Design review of a nanobody against glycine cleavage system H protein

The target is glycine cleavage system H protein from Alphaproteobacteria.

Target sequence: MIKYSEDHEWIDLNDDTGTVGISPHAIEQLGDIVFVELPDVGINVDKGDAVAVFESVKAASDIYSPASGEIIEVNTALLDDLTAITPEAAMDCWLFKVKVSDASDLDDMMDDAAYKAMIA

Starting nanobody, numbered sequentially along the chain: EVQLLESGGGLVQPGGSLRLSCAASGFTFSKNEMYWVRQAPGKGPEWVSTIIAFRGRTYYADSVKGRFTISRDNSKNTLYLQMNSLRAEDTAVYYCAKPKTGTPDLDNDYRGQGTLVTVSS

The two are predicted to dock like this:
């Protein structure tokens, strides 16, 4: 199941593993991405913590974890070609996986329809 | 209510320095990225520099790299921009800014009324 935050992160929760990225809208707002910093595997984060960074030619942005848990995987392959980070590819450009400690963290998040309404 | 108040602008000769300050209130300052944007007369807003919450890293537009330094004092809820080696093209109103959502939007984010920096002989 995929949920969105007001800060334009998406999370796809399967069992207790949440795969996290940023939305097409966030990439449109940032523009051409020139730098990404990912979290360290093995750290524990709280919902709402800044855990990653995107820098574009016109901005830099914190990326927040939508759920509390342990960072168990990061997408280092993403760093091989930053030009592949486009609005069209956003849902494939996952950043990290968190082992979610409390699935109720997603209860205040939006489904796709609610998120699309918020950004319209 | 988010409130941001810039100060420290003024008239300076080319090659000079200024330090801008931004007093912030109405949000948890230390947990939020903050940035500077400038707007020259007749131009749109231009991103200058960002300090992010994640590991406290700083980022700069190419036009100011090596000359400007962004910093913050979380105990005073204050953002700073140290501007060195100023040039005429740095003349602008400088605004400190805070994203409304998770991504910067230079046109619509929170910002103060600005402080004018004029670089002129």
């Amino acid at each position: 199941m995929i949920k969105y935050s007001e800060d334009h992160e998406w999370i796809d929760l399967n069992d207790d593993t949440g795969t996290v990225g940023i939305s097409p809208h966030a990439i449109e707002q940032l523009g051409d991405i020139v730098f990404v910093e990912l979290p360290d595997v093995g750290i524990n984060v709280d919902k709402g913590d800044a855990v990653a960074v995107f820098e574009s030619v016109k901005a830099a942005s914190d990326i927040y974890s939508p759920a509390s848990g342990e960072i168990i995987e990061v997408n280092t392959a993403l760093l091989d070609d930053l030009t592949a980070i486009t609005p069209e590819a956003a849902m494939d450009c996952w950043l990290f996986k968190v082992k979610v400690s409390d699935a109720s963290d997603l209860d205040d998040m939006m489904d796709d329809a609610a998120y699309k309404a918020m950004i319209a | 209510e988010v409130q941001l108040l810039e100060s420290g602008g003024g008239l300076v000769q080319p090659g000079g320095s200024l330090r801008l300050s931004c007093a912030a209130s109405g949000f948890t300052f230390s947990k939020n990225e903050m940035y500077w944007v400038r707007q020259a007369p007749g131009k749109g807003p231009e991103w200058v520099s960002t300090i992010i919450a994640f590991r406290g890293r700083t980022y700069y537009a190419d036009s100011v790299k090596g000359r400007f330094t962004i910093s913050r004092d979380n105990s005073k809820n204050t953002l700073y921009l140290q501007m060195n080696s100023l040039r005429a093209e740095d003349t602008a109103v400088y605004y400190c800014a805070k994203p409304k959502t998770g991504t910067p939007d230079l046109d619509n984010d929170y910002r103060g009324q600005g402080t004018l920096v004029t670089v002129s002989s």

Every structure and every effect on binding described here comes from computation, not experiment.

Round 1. The binder receives two replacements, E33R in CDR1 and F54Y in CDR2. E33 rests against the target's S61 and hydrogen-bonds to the backbone of D62, close to that residue's negative charge, while F54 lies across the target's E37 and A50 through V53. Given this pair, the binder is predicted to bind worse than the starting design, which remains the incumbent. The variant cannot be placed reliably on the target, so no contacts show which replacement is responsible.

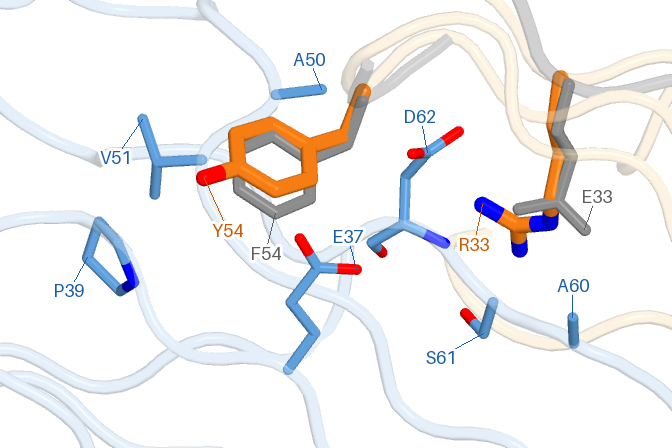
E33R and F54Y near target E37, A50, V51, S61 and D62, with old side chains gray, new ones orange and target residues blue. Each close-up shows one of several predicted models, with close polar atoms joined by dashes; only those that persist from model to model count as bonds in the text.

Round 2. Y59R replaces a CDR2 tyrosine that contacts the target's F35, V53, E55 and A60. Where it is made, predicted affinity is essentially preserved, and the incumbent stays. The arginine loses V53, keeps the other contacts and forms a salt bridge with E55. The new charge pair may offset the lost nonpolar contact.

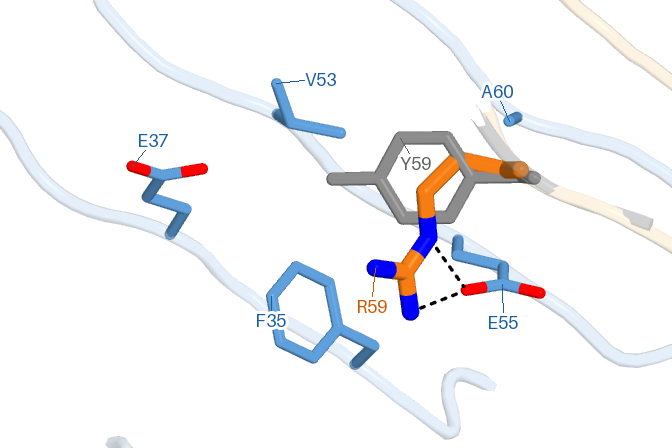
Y59R beside target F35, V53, E55 and A60.

Round 3. P104M replaces a CDR3 proline that sits against the target's A59 and S61. Our calculations indicate that it disfavors complex formation, and it is dropped. No dependable binding geometry emerges, leaving open whether the cost comes from losing the rigid proline or from accommodating a long methionine.

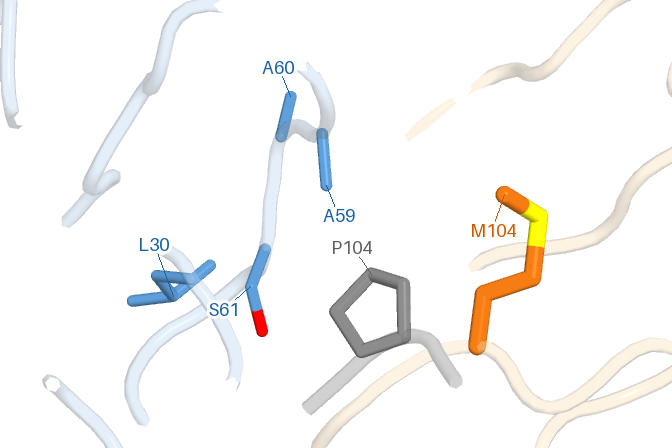
P104M beside target L30, A59, A60 and S61.

Round 4. T103I and P104I change neighboring CDR3 residues, the first touching the target's A26 and L30, the second A59 and S61. The pair is annotated as affinity-neutral in the model and is not kept. I103 adds the target's H8 to its contacts, but I104 only grazes A59 through S61. Elsewhere, binder R55 settles against target E37, while binder T50 and Y59 lose nonpolar contacts. The gains and losses plausibly cancel.

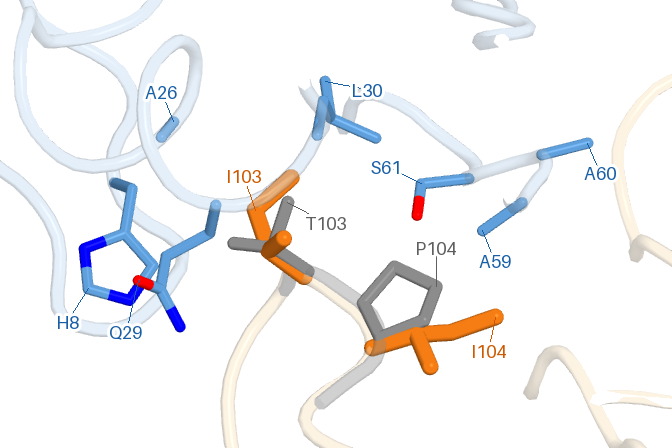
T103I and P104I near target H8, A26, L30, A59 and S61.

Round 5. T103Q puts a longer polar side chain where the binder's threonine meets the target's A26 and L30. The bottom line is that predicted binding is about the same, so the incumbent stands. Glutamine keeps those contacts, and binder R55 again rests against target E37. Position 103 appears to have some latitude in this design.

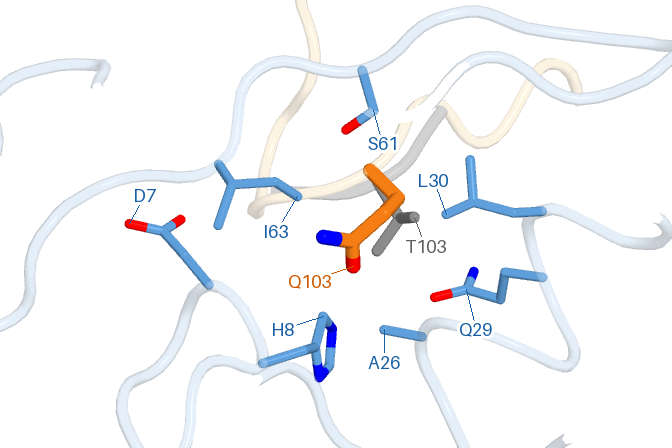
T103Q beside target H8, A26, Q29 and L30.

Round 6. R57W in CDR2 is combined with G102R in CDR3. R57 lies against the target's E37 and forms a salt bridge with it, and G102 makes backbone hydrogen bonds to the target's D7 and S61. Set against the incumbent, the variant is a weaker predicted binder and is discarded. Its placement is uncertain. Losing the salt bridge or crowding the glycine's site could each contribute, but the two cannot be separated.

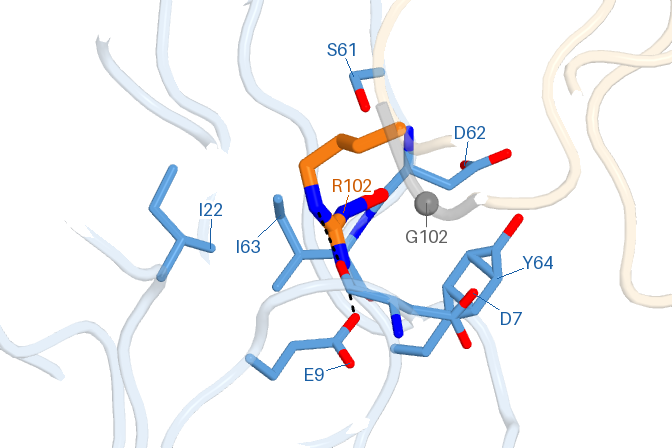
G102R among target D7, E9, I22, S61 and I63.

Round 7. T101I replaces a CDR3 threonine that hydrogen-bonds to the target's H8. With this replacement, the binder is expected to bind no differently, and the incumbent is unchanged. Isoleucine only brushes the target's E6, D7 and H8, and binder G102 loses its backbone bond to target S61. These hydrogen bonds seem to contribute little on balance here.

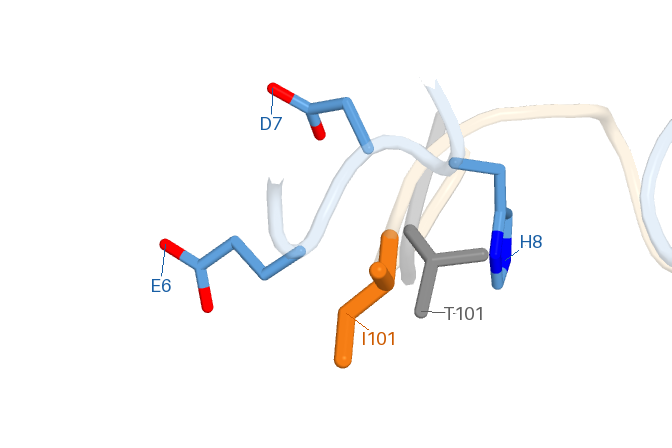
T101I beside target E6, D7 and H8.

Round 8. E33R and P104I come together, altering the binder's contacts with target S61 and D62 and with target A59 and S61, respectively. Where both are made, computed affinity slips, and neither is kept. The model gives no trustworthy complex. Since P104I is tolerated alongside T103I and both variants carrying E33R lose, the bulky arginine is the likelier cause, though it is never tested alone.

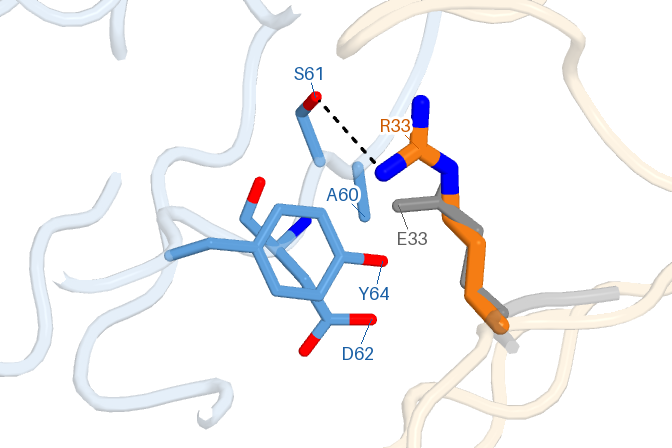
E33R beside target A60, S61, D62 and Y64.

Round 9. E33A shortens the binder's glutamate beside target S61 and D62, and G102L adds a side chain where glycine's backbone bonds to target D7 and S61. Our calculations indicate that the pair strongly favors complex formation, and it becomes the incumbent. The binder shifts on the target. A33 scarcely reaches D62, while L102 presses against the target's H8 and A26 and keeps the bond to S61. Binder K31 gains contact with target G48 and Y64, and binder Y59 hydrogen-bonds to target E55, but binder W47 and T50 lose their hold on target K58 through A60. Relieving charge repulsion at D62 and burying a leucine are both plausible benefits, and neither replacement can take sole credit.

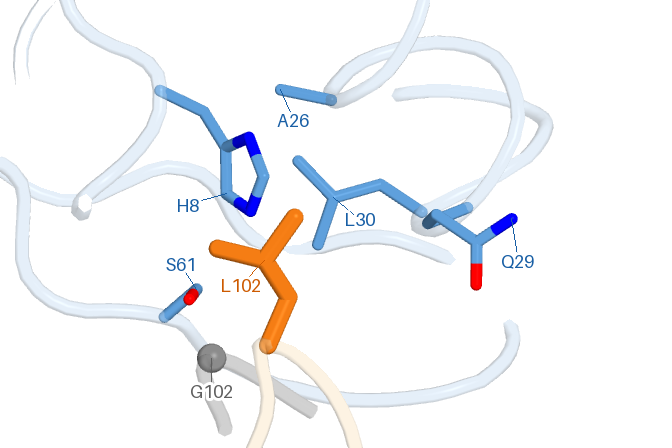
G102L near target H8, A26, L30 and S61, with the old binder laid onto the new pose.

Round 10. I52S replaces a CDR2 isoleucine that now contacts the target's V53, A60 and D62. The computed annotation is affinity-enhancing, and the replacement joins the incumbent. Serine makes only light contact with V53 and D62. The binder's W47 and T50 regain their contacts, while the new K31 contacts and the Y59 hydrogen bond disappear. A smaller residue may let the binder seat more comfortably against target K58 through A60.

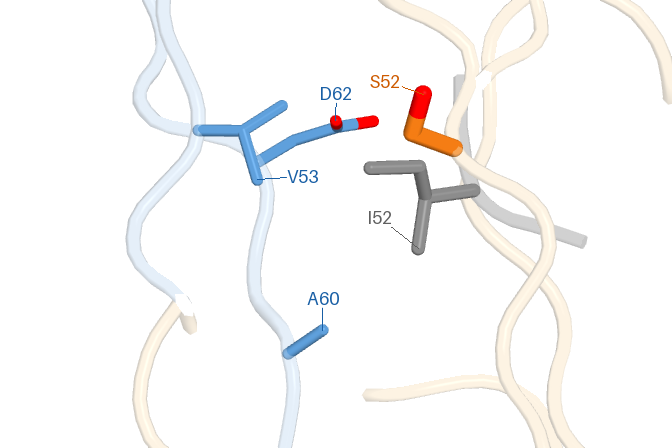
I52S beside target V53, A60 and D62.

Round 11. F54N replaces the binder's ring that covers target E37 and A50 through V53. The bottom line is much poorer predicted binding, so F54 stays. No reliable pose is found. A small polar amide probably cannot stand in for phenylalanine on this largely nonpolar patch.

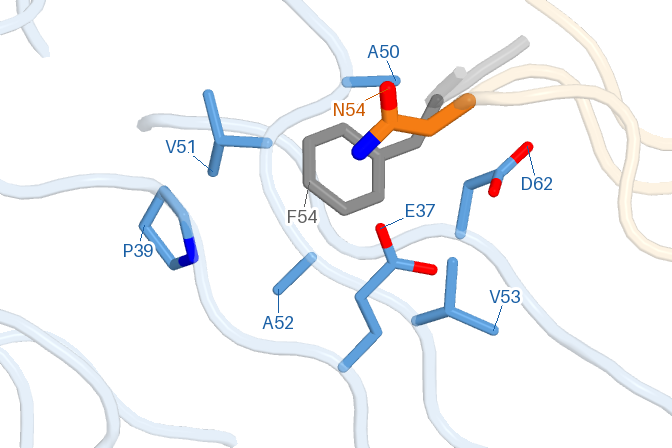
F54N beside target E37, A50, V51, A52 and V53.

Round 12. L102F enlarges the binder's leucine, which by now nestles among target D7, H8, E9, I22, A26 and I63, with backbone bonds to D7 and S61. Set against the incumbent, this variant is modelled as a weaker binder and is not kept. The ring reaches target L30, S61 and D62 but gives up H8, E9 and the bond to D7. The binder's neighboring T101 and T103 also lose contacts, suggesting that the ring fits only by displacing the loop around it.

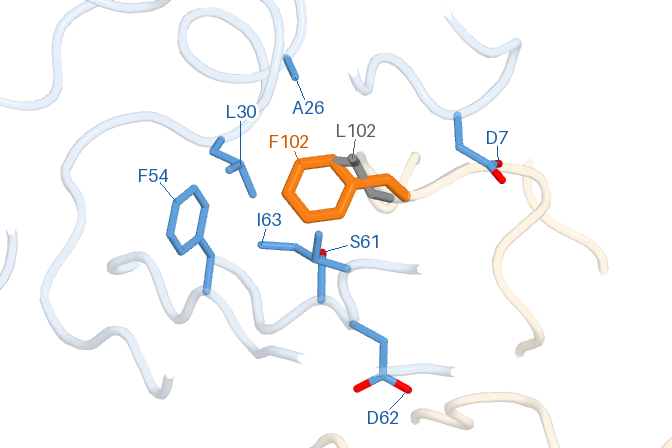
L102F among target D7, A26, L30, S61, D62 and I63.

Round 13. N32T in CDR1 accompanies R55V in CDR2. N32 only skims the target's Y64, whereas R55 forms salt bridges with the target's E37 and D40. Given both replacements, the binder is predicted to bind far worse, and the incumbent holds. T32 remains marginal, and V55 makes no lasting contact. Binder A33 and S52 gain contacts around target D62, while T101 and L102 loosen at target D7. The lost salt bridges are the likeliest explanation, although R55V is not tested alone.

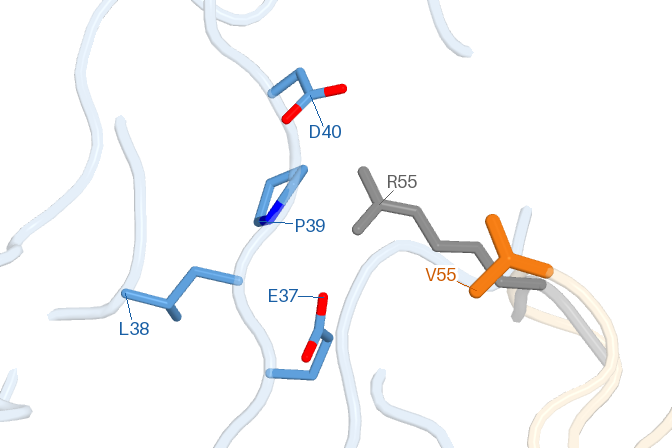
R55V beside target E37, L38, P39 and D40.

Round 14. Y59F removes the hydroxyl from the binder's ring lying against target F35, V53, E55 and A60. Where it is made, predicted affinity climbs, and the variant becomes the incumbent. Phenylalanine touches the same residues, so the contacts do not explain the gain. One possibility is that it avoids the cost of partly burying a hydroxyl that has no steady partner on the target.

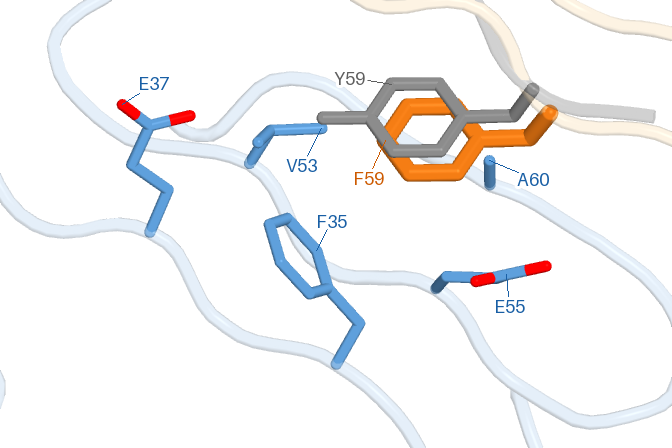
Y59F beside target F35, V53, E55 and A60.

Round 15. S52F puts a large ring where the binder's serine lightly meets target V53 and D62. Our calculations indicate that it strongly disfavors complex formation, and serine is retained. The complex cannot be modelled with confidence, but crowding would fit both this result and the advantage of serine over isoleucine.

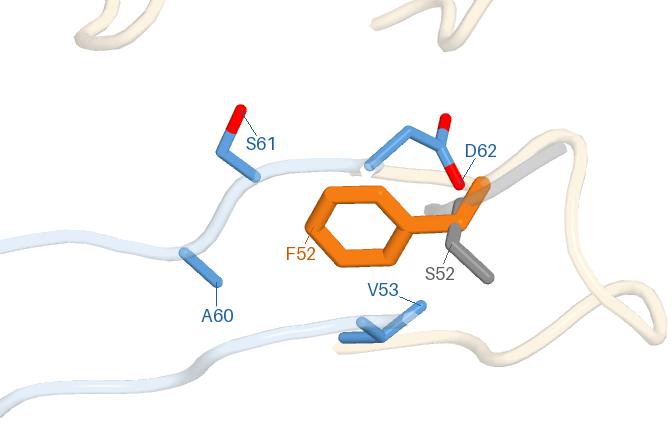
S52F beside target V53, A60, S61 and D62.

Round 16. F59Y is paired with T103N. The binder's F59 contacts target F35, V53, E55 and A60, and its T103 now touches target A26 and Q29. The computed annotation is strongly affinity-reducing, and the incumbent stays. Y59 keeps the ring's contacts, while N103 trades A26 for L30. Binder A33 and F54 lose backbone bonds to target D62, and T101 leaves target D7, although S52 gains a bond to D62 and L102 a contact with S61. Undoing round 14 probably explains part of the loss, and its size suggests that T103N adds to it, despite the tolerance of this position in the starting design.

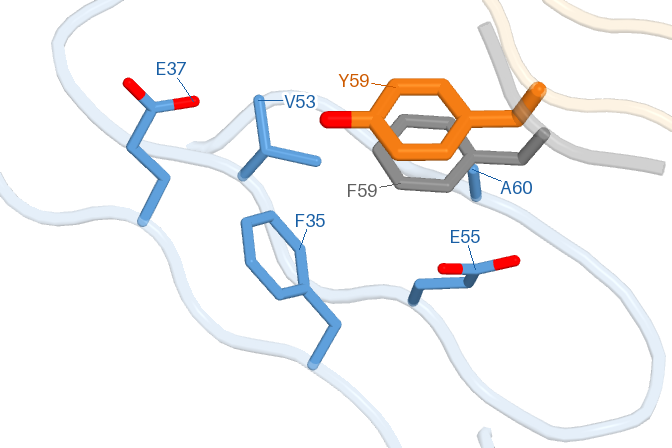
F59Y beside target F35, E37, V53, E55 and A60.

The best design is the incumbent from round 14, carrying E33A, I52S, Y59F and G102L. It is predicted to bind far better than the starting nanobody, and its interface is modelled with confidence.

Final sequence: EVQLLESGGGLVQPGGSLRLSCAASGFTFSKNAMYWVRQAPGKGPEWVSTISAFRGRTFYADSVKGRFTISRDNSKNTLYLQMNSLRAEDTAVYYCAKPKTLTPDLDNDYRGQGTLVTVSS

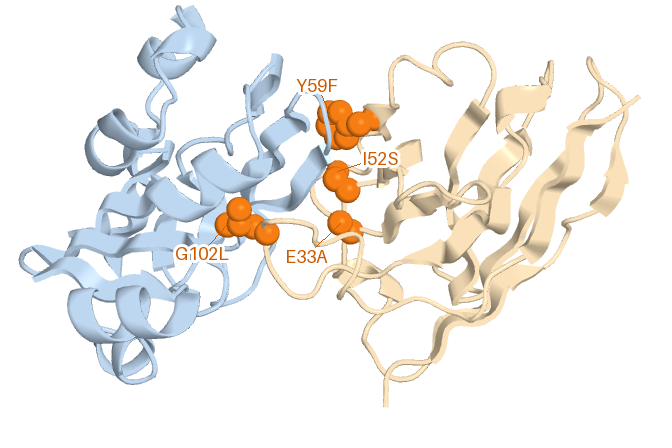
The whole final complex, with the target pale blue, the binder pale orange and the side chains that differ from the start as orange spheres.

The predictions favor a binder that covers the target's nonpolar patches and pairs with the acidic residues beside them. In CDR2, that means phenylalanine at 54 over target A50 through V53, phenylalanine at 59 against target F35 and V53, and arginines at 55 and 57 facing target E37, with R55 also reaching D40. In CDR3, they favor leucine at 102, seated among target H8, I22, A26 and I63. Small residues are preferred at binder positions 52 and, less certainly, 33, near where the binder's A33, A53 and F54 make backbone hydrogen bonds with target D62. The benefits of A33 and L102 over the starting residues are seen only together. Binder W47, T50 and P104 complete the interface along target K58 through A60, and no replacement tried improves on T101 or T103.

The predictions argue against phenylalanine at binder positions 52 or 102, asparagine at 54 and methionine at 104. On the weaker evidence of paired replacements, they also discourage arginine at 33 or 102, tyrosine at 54, asparagine at 103, and giving up either arginine at 55 or 57.